# A nanobody at the edge of a macroglobulin domain

A glutamate on a β-strand, flanked in sequence by valine and isoleucine, marked this site on a macroglobulin domain-containing protein from unclassified Acidobacteriota. The binder was a nanobody. All structures and binding outcomes described here came from computation, with none measured by experiment.

Target sequence: MTRRPIAWLAIPALLLTAGAAPGGARDVVEIVLYRQYFPAPATVRFMVAVQPNADNRMLRIEADSTDMFRSSEVSLSGAGEKRLHSFTYTGLPAGSYTLRAQVYSTRDLRGTATSTLTVTGTGVR

Starting nanobody: QVQLVESGGGLVQPGRSLRLSCAASGYTLSSGSTAWYRQAPGKQRELVASIFRKGLLLYADSVKGRFTISRDNGKNTVYLQMNSLKPEDTAVYYCNVILNDYWGQGTQVTVSS

Numbering runs sequentially along each chain, without an antibody scheme. Initially, the nanobody's CDR2 loop lay along target Glu30 and Gln51, its framework Asp61 formed a salt bridge with target Arg83, and CDR3 covered the hydrophobic surface around target Val32. All substitutions were in the nanobody, and each mutant was compared with the parent sequence, the best design up to that point.

## 1. Ser31→Ile + Asn100→Leu

This mutant was predicted to bind better and became the parent sequence. In CDR3, Asn100 had only grazed target Tyr34, whereas leucine packed against it, as suits a nonpolar side chain beside an aromatic ring. Position 31 in CDR1 made no lasting target contact in either form. The new packing was a plausible explanation, although neither substitution was tested alone.

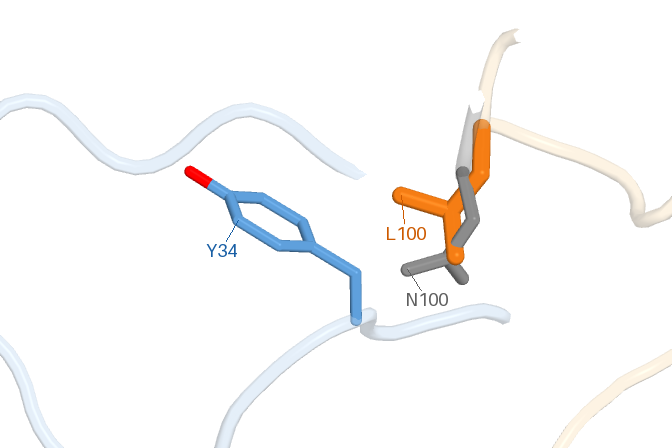
Asn100→Leu beside target Tyr34, with the old side chain gray, the new one orange and target residues blue. Here and below, any dashes link polar atoms that lie close in one sampled model; the text follows the consensus of the predictions, so the two can differ.

## 2. Gly55→Asn + Tyr59→Asp

These CDR2 substitutions were predicted to weaken binding greatly, and no reliable binding mode emerged. Gly55 had lightly touched target Glu30, and Tyr59 had formed a backbone hydrogen bond with target Arg83. Replacing glycine may have restricted the turn, while aspartate put a charge in place of an aromatic ring. Either could have been responsible.

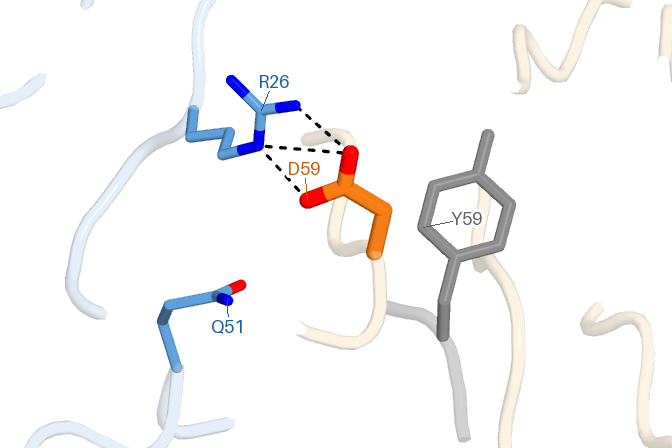
Tyr59→Asp with target Arg26 and Gln51.

## 3. Ile98→Gln

Glutamine at this CDR3 position was computed to be strongly unfavorable. Isoleucine had made only glancing contact with target Val32 and Met47, yet the mutant could not be placed with confidence. An amide probably suited this nonpolar surface poorly, since it offered few hydrogen-bonding partners.

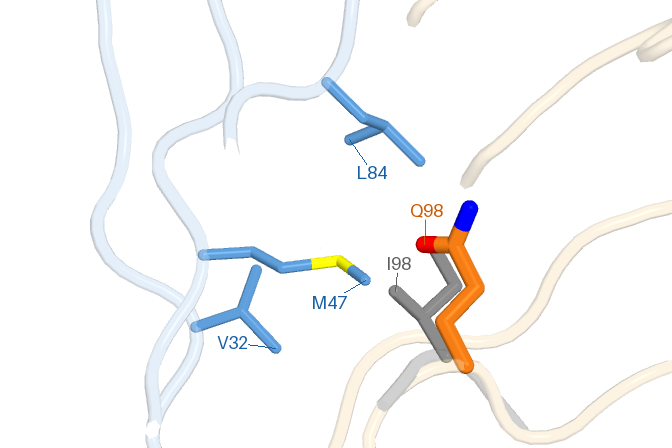
Ile98→Gln overlaid near target Val32, Met47 and Leu84.

## 4. Phe52→Arg

Arginine here was predicted to diminish binding sharply, leaving the complex without a dependable structure. Phe52 in CDR2 had rested against target Glu30, Val32, Ala49 and Leu84. Despite the nearby acid, these surroundings were mostly hydrophobic and probably ill suited to a long, charged side chain.

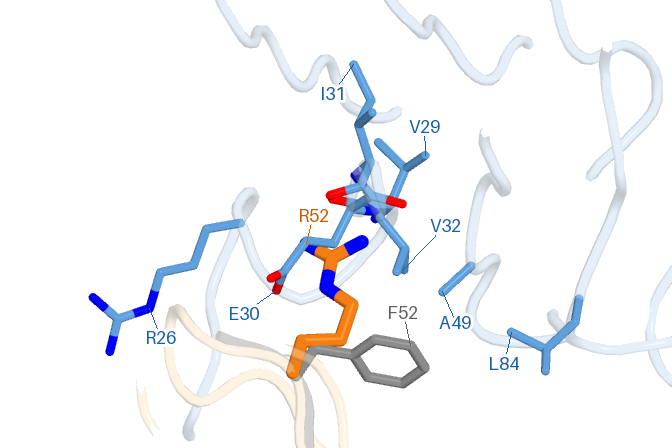
Phe52→Arg overlaid among target Glu30, Val32, Ala49 and Leu84.

## 5. Phe52→Val

The valine mutant was predicted to bind far worse. Valine still packed against target Glu30 and Val32, but no longer against Ala49 or Leu84. Nanobody Leu58 gained packing with target Ala49, as did Ile98 with target Val32. However, nanobody Arg53, Lys54 and Leu56 lost their backbone hydrogen bonds with Glu30, suggesting that the β-branched residue had unsettled the loop.

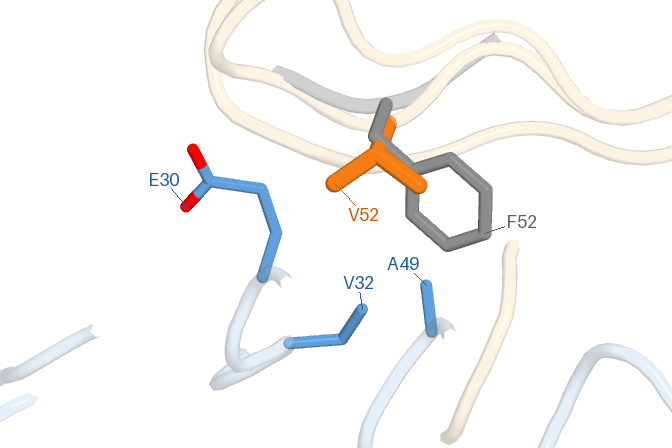
Phe52→Val with target Glu30, Val32 and Ala49.

## 6. Phe52→Tyr + Leu57→Phe

This pair was predicted to be highly deleterious and yielded no trustworthy pose. Tyrosine added a hydroxyl to the ring that had faced target Val32, Ala49 and Leu84. Phenylalanine enlarged position 57, which had formed a backbone hydrogen bond with target Gln51. Crowding at either position was possible.

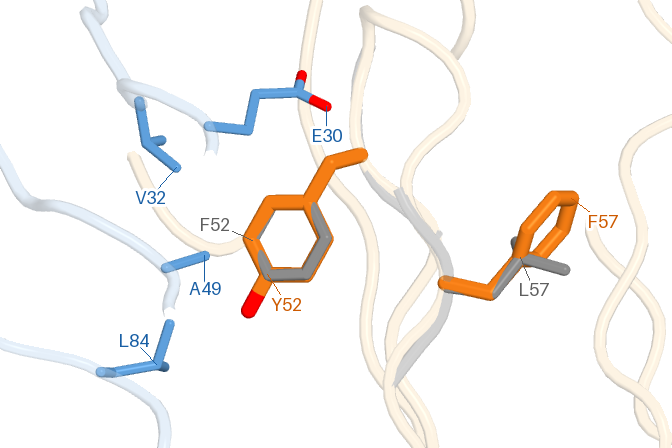
Phe52→Tyr + Leu57→Phe overlaid near target Glu30, Val32, Ala49 and Leu84.

## 7. Phe52→Tyr + Gly55→Asp

Predicted binding fell steeply for this mutant, whose placement was uncertain. Aspartate introduced a negative charge where Gly55 had brushed target Glu30, and may also have strained the turn. Tyr52 was shared with the previous mutant, making its hydroxyl a suspect, but it was never examined alone.

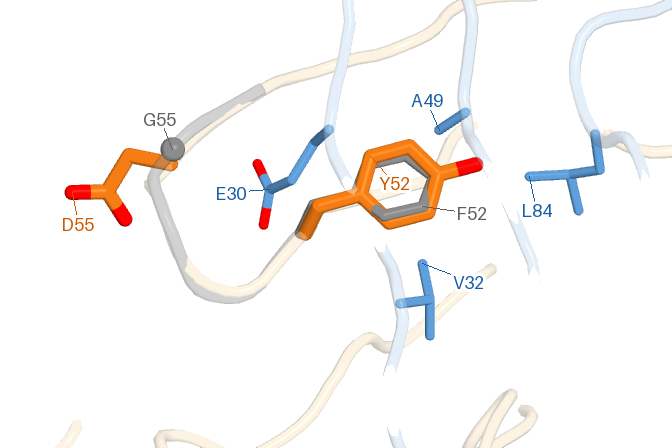
Phe52→Tyr + Gly55→Asp overlaid near target Glu30, Val32, Ala49 and Leu84.

## 8. Phe52→Gly + Lys54→Tyr

Together these substitutions were predicted to strengthen binding, and both were carried forward. Glycine gave up the ring's packing and only skimmed target Glu30. Tyr54 preserved lysine's packing and backbone hydrogen bond with Glu30, although the bond to the backbone of target Thr114 disappeared. Elsewhere, nanobody Ser33 and Ile98 now packed against target Val32, and Leu58 against target Ala49.

Removing the ring may have let the surfaces settle together. Unlike valine, glycine did so with the backbone bonds to Glu30 intact, but its contribution could not be separated from that of Tyr54.

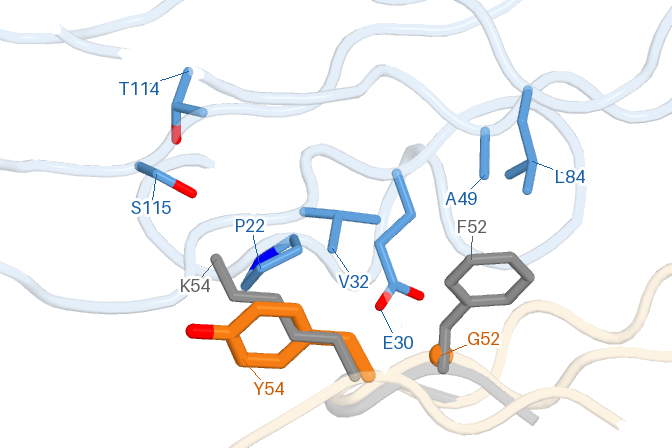
Phe52→Gly + Lys54→Tyr with target Glu30, Val32, Ala49, Leu84 and Thr114.

## 9. Arg53→Asn + Leu56→Lys

This combination was computed to be very unfavorable, with no well-defined complex. Both original residues had formed backbone hydrogen bonds with target Glu30, and Leu56 had also packed against target Asp27, Val29, Glu30 and Ala49. Lysine might have complemented the acids, but losing leucine's nonpolar packing, or altering the turn at position 53, may have cost more.

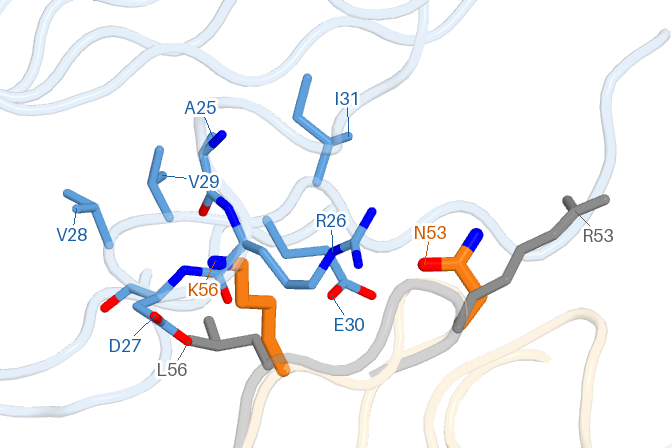
Arg53→Asn + Leu56→Lys overlaid near target Asp27, Val29 and Glu30.

## 10. Gly52→Lys

Lysine was predicted to weaken binding severely, and the nanobody found no convincing position. Glycine had made only faint contact with target Glu30. Like arginine earlier, lysine probably brought charge and bulk into a confined, largely nonpolar space.

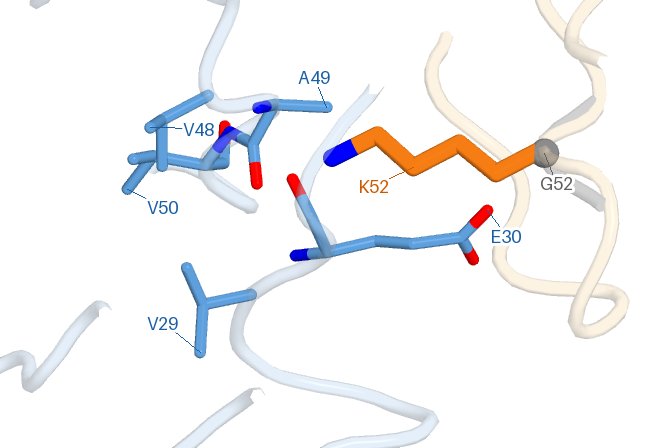
Gly52→Lys overlaid near target Val29, Glu30 and Ala49.

## 11. Gly52→Ser + Arg53→Lys

A large loss of binding was predicted for this pair, again without a reliable pose. Both substitutions were chemically modest, but they lay where CDR2 met target Glu30, lightly at Gly52 and through a backbone hydrogen bond at Arg53. These contacts did not explain the size of the loss, though a sensitive loop conformation might have.

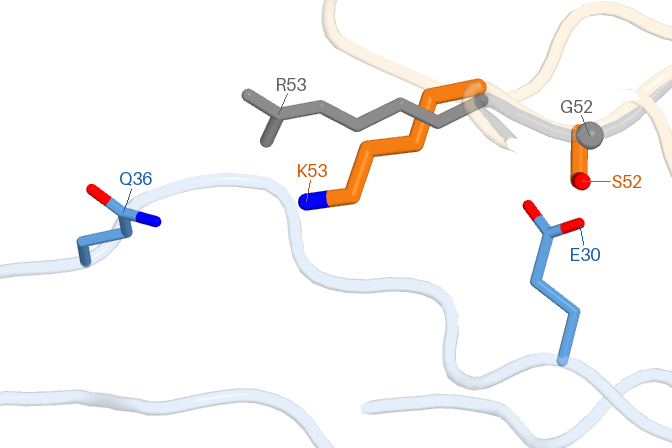
Gly52→Ser + Arg53→Lys overlaid near target Glu30 and Gln36.

## 12. Leu56→Tyr + Ile98→Phe

The doubly aromatic mutant was predicted to bind much worse and could not be positioned reliably. Leu56 had fitted against target Asp27, Val29, Glu30 and Ala49, while Ile98 had packed against target Val32, Met47 and Leu84. Either rigid ring may have been too large for the space it inherited.

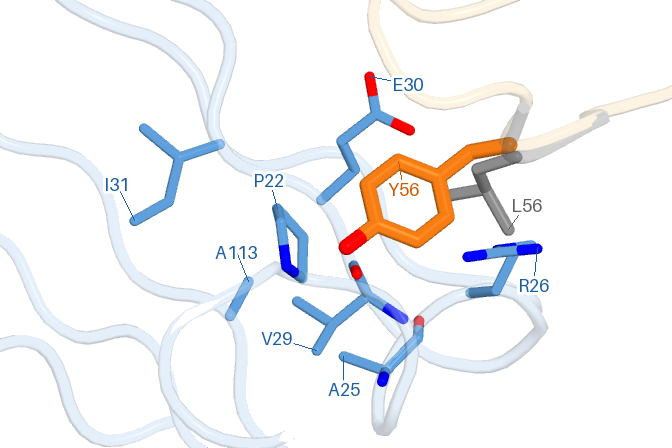
Leu56→Tyr overlaid near target Arg26, Val29 and Glu30.

## 13. Gly55→Leu + Leu99→His

These substitutions were predicted to be severely deleterious, and the binding mode was unresolved. In this parent sequence, Gly55 formed a backbone hydrogen bond with target Glu30, and Leu99 lay against target Val32, Leu33, Tyr34, Arg45, Phe46 and Met47. Polar histidine probably matched that largely hydrophobic patch poorly, although replacing the turn's glycine could also have accounted for the result.

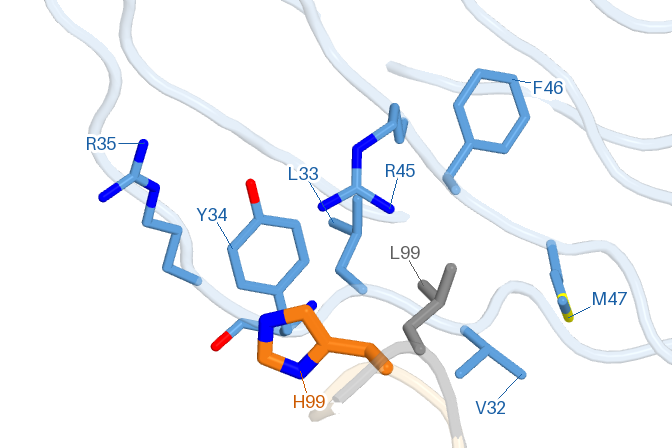
Leu99→His overlaid among target Val32, Tyr34, Arg45, Phe46 and Met47.

## 14. Leu58→Tyr + Tyr59→Gly

This pair was predicted to diminish binding greatly and gave no credible complex. Leu58 had packed against target Ala49, Gln51 and Arg83, beside the backbone hydrogen bond between nanobody Tyr59 and Arg83. A ring at position 58 may have crowded the interface, or glycine may have loosened the strand supporting that bond.

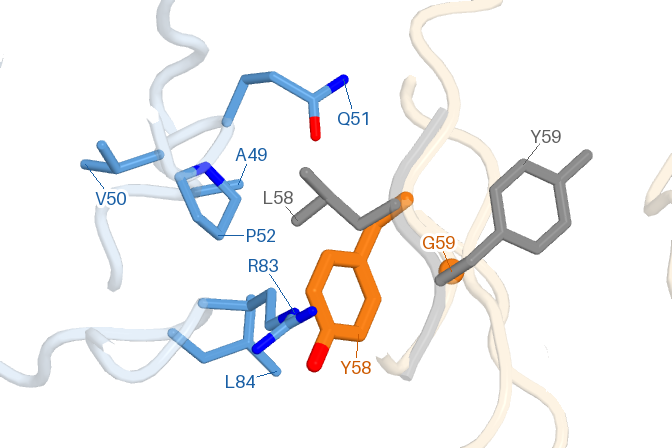
Leu58→Tyr + Tyr59→Gly overlaid near target Ala49, Gln51 and Arg83.

## 15. Ile98→Phe

On its own, phenylalanine was computed to be strongly unfavorable, with no dependable pose. It was therefore sufficient for a loss like that of mutant 12, leaving the effect of Tyr56 unknown. Together with the glutamine result, this suggested that target Val32, Met47 and Leu84 called for a side chain both nonpolar and compact.

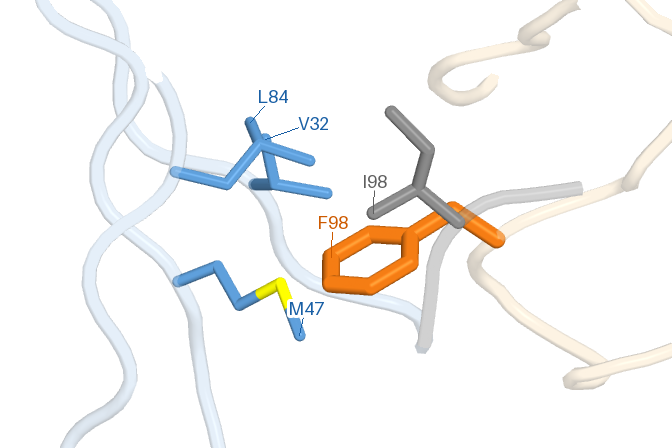
Ile98→Phe overlaid near target Val32, Met47 and Leu84.

## 16. Thr34→Ile

This CDR1 substitution was predicted to boost binding, and it entered the parent sequence. Neither threonine nor isoleucine touched the target consistently, so contacts did not explain the gain. Better packing within the nanobody may have steadied its binding loops.

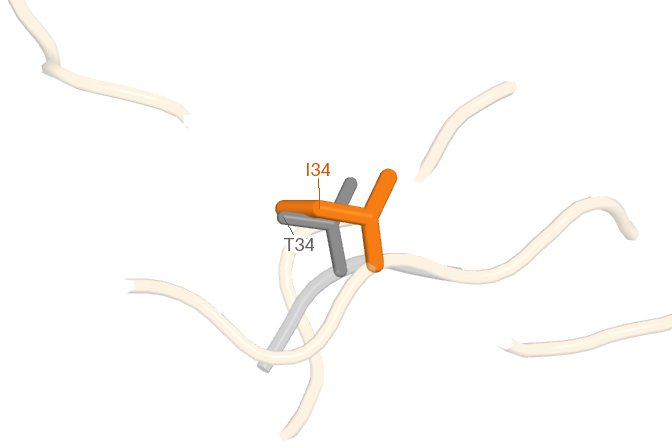
Thr34→Ile, with no target residue close enough to be drawn.

## 17. Val97→Phe

Phenylalanine at this CDR3 position was predicted to weaken binding substantially. It packed against target Tyr34, as valine had, but nanobody Leu100 lost its own contact with that tyrosine. The larger ring apparently disrupted an arrangement that two aliphatic side chains had shared.

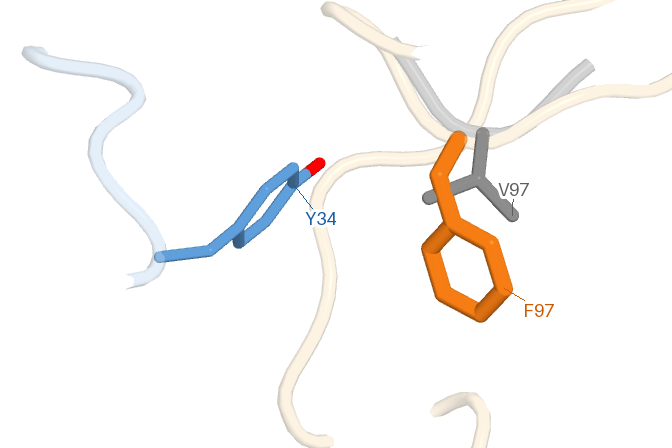
Val97→Phe beside target Tyr34.

## The resulting design

Mutant 16 was the best overall, carrying Ser31→Ile + Thr34→Ile + Phe52→Gly + Lys54→Tyr + Asn100→Leu. It was predicted to bind far better than the starting nanobody, with a confidently modelled interface.

Final nanobody: QVQLVESGGGLVQPGRSLRLSCAASGYTLSIGSIAWYRQAPGKQRELVASIGRYGLLLYADSVKGRFTISRDNGKNTVYLQMNSLKPEDTAVYYCNVILLDYWGQGTQVTVSS

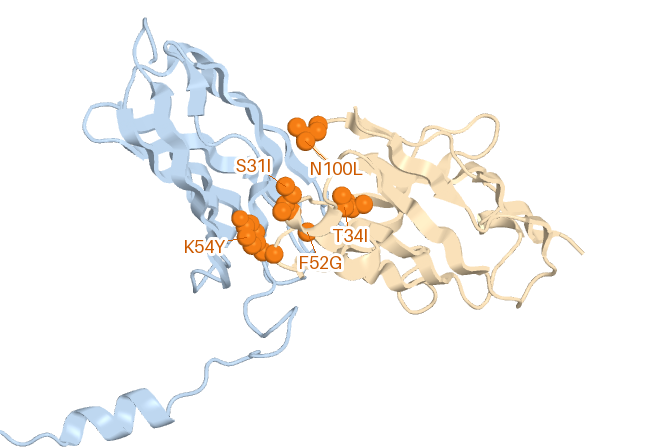
The whole final complex, with the target pale blue, the nanobody pale orange and side chains that differ from the start shown as orange spheres.

## What the predictions favored

The predictions favored a CDR2 loop held by backbone hydrogen bonds, from nanobody Arg53, Tyr54 and Leu56 to target Glu30, from Leu57 to target Gln51, and from Tyr59 to target Arg83. Glycine at position 52, paired with Tyr54, suited this arrangement, and every mutant that replaced Gly55 fared worse, though always with a second substitution. Leucines at 56 and 58 covered target Ala49. Target Arg83 received a salt bridge from nanobody Asp61 and packing from framework Leu47, although neither position was varied.

In CDR3, the preference was for moderately sized aliphatic side chains: Ile98 and Leu99 over target Val32 and its hydrophobic neighbors, and Val97 and Leu100 against target Tyr34. Backbone hydrogen bonds from nanobody Ser33 and Ile98 also held that tyrosine, and isoleucine was preferred at nanobody position 34, away from the interface.

The clearest things to avoid were arginine, lysine or valine at position 52, glutamine at 98, and phenylalanine at 97 or 98. Overall, the predictions favored compact nonpolar packing that left the backbone hydrogen bonds undisturbed.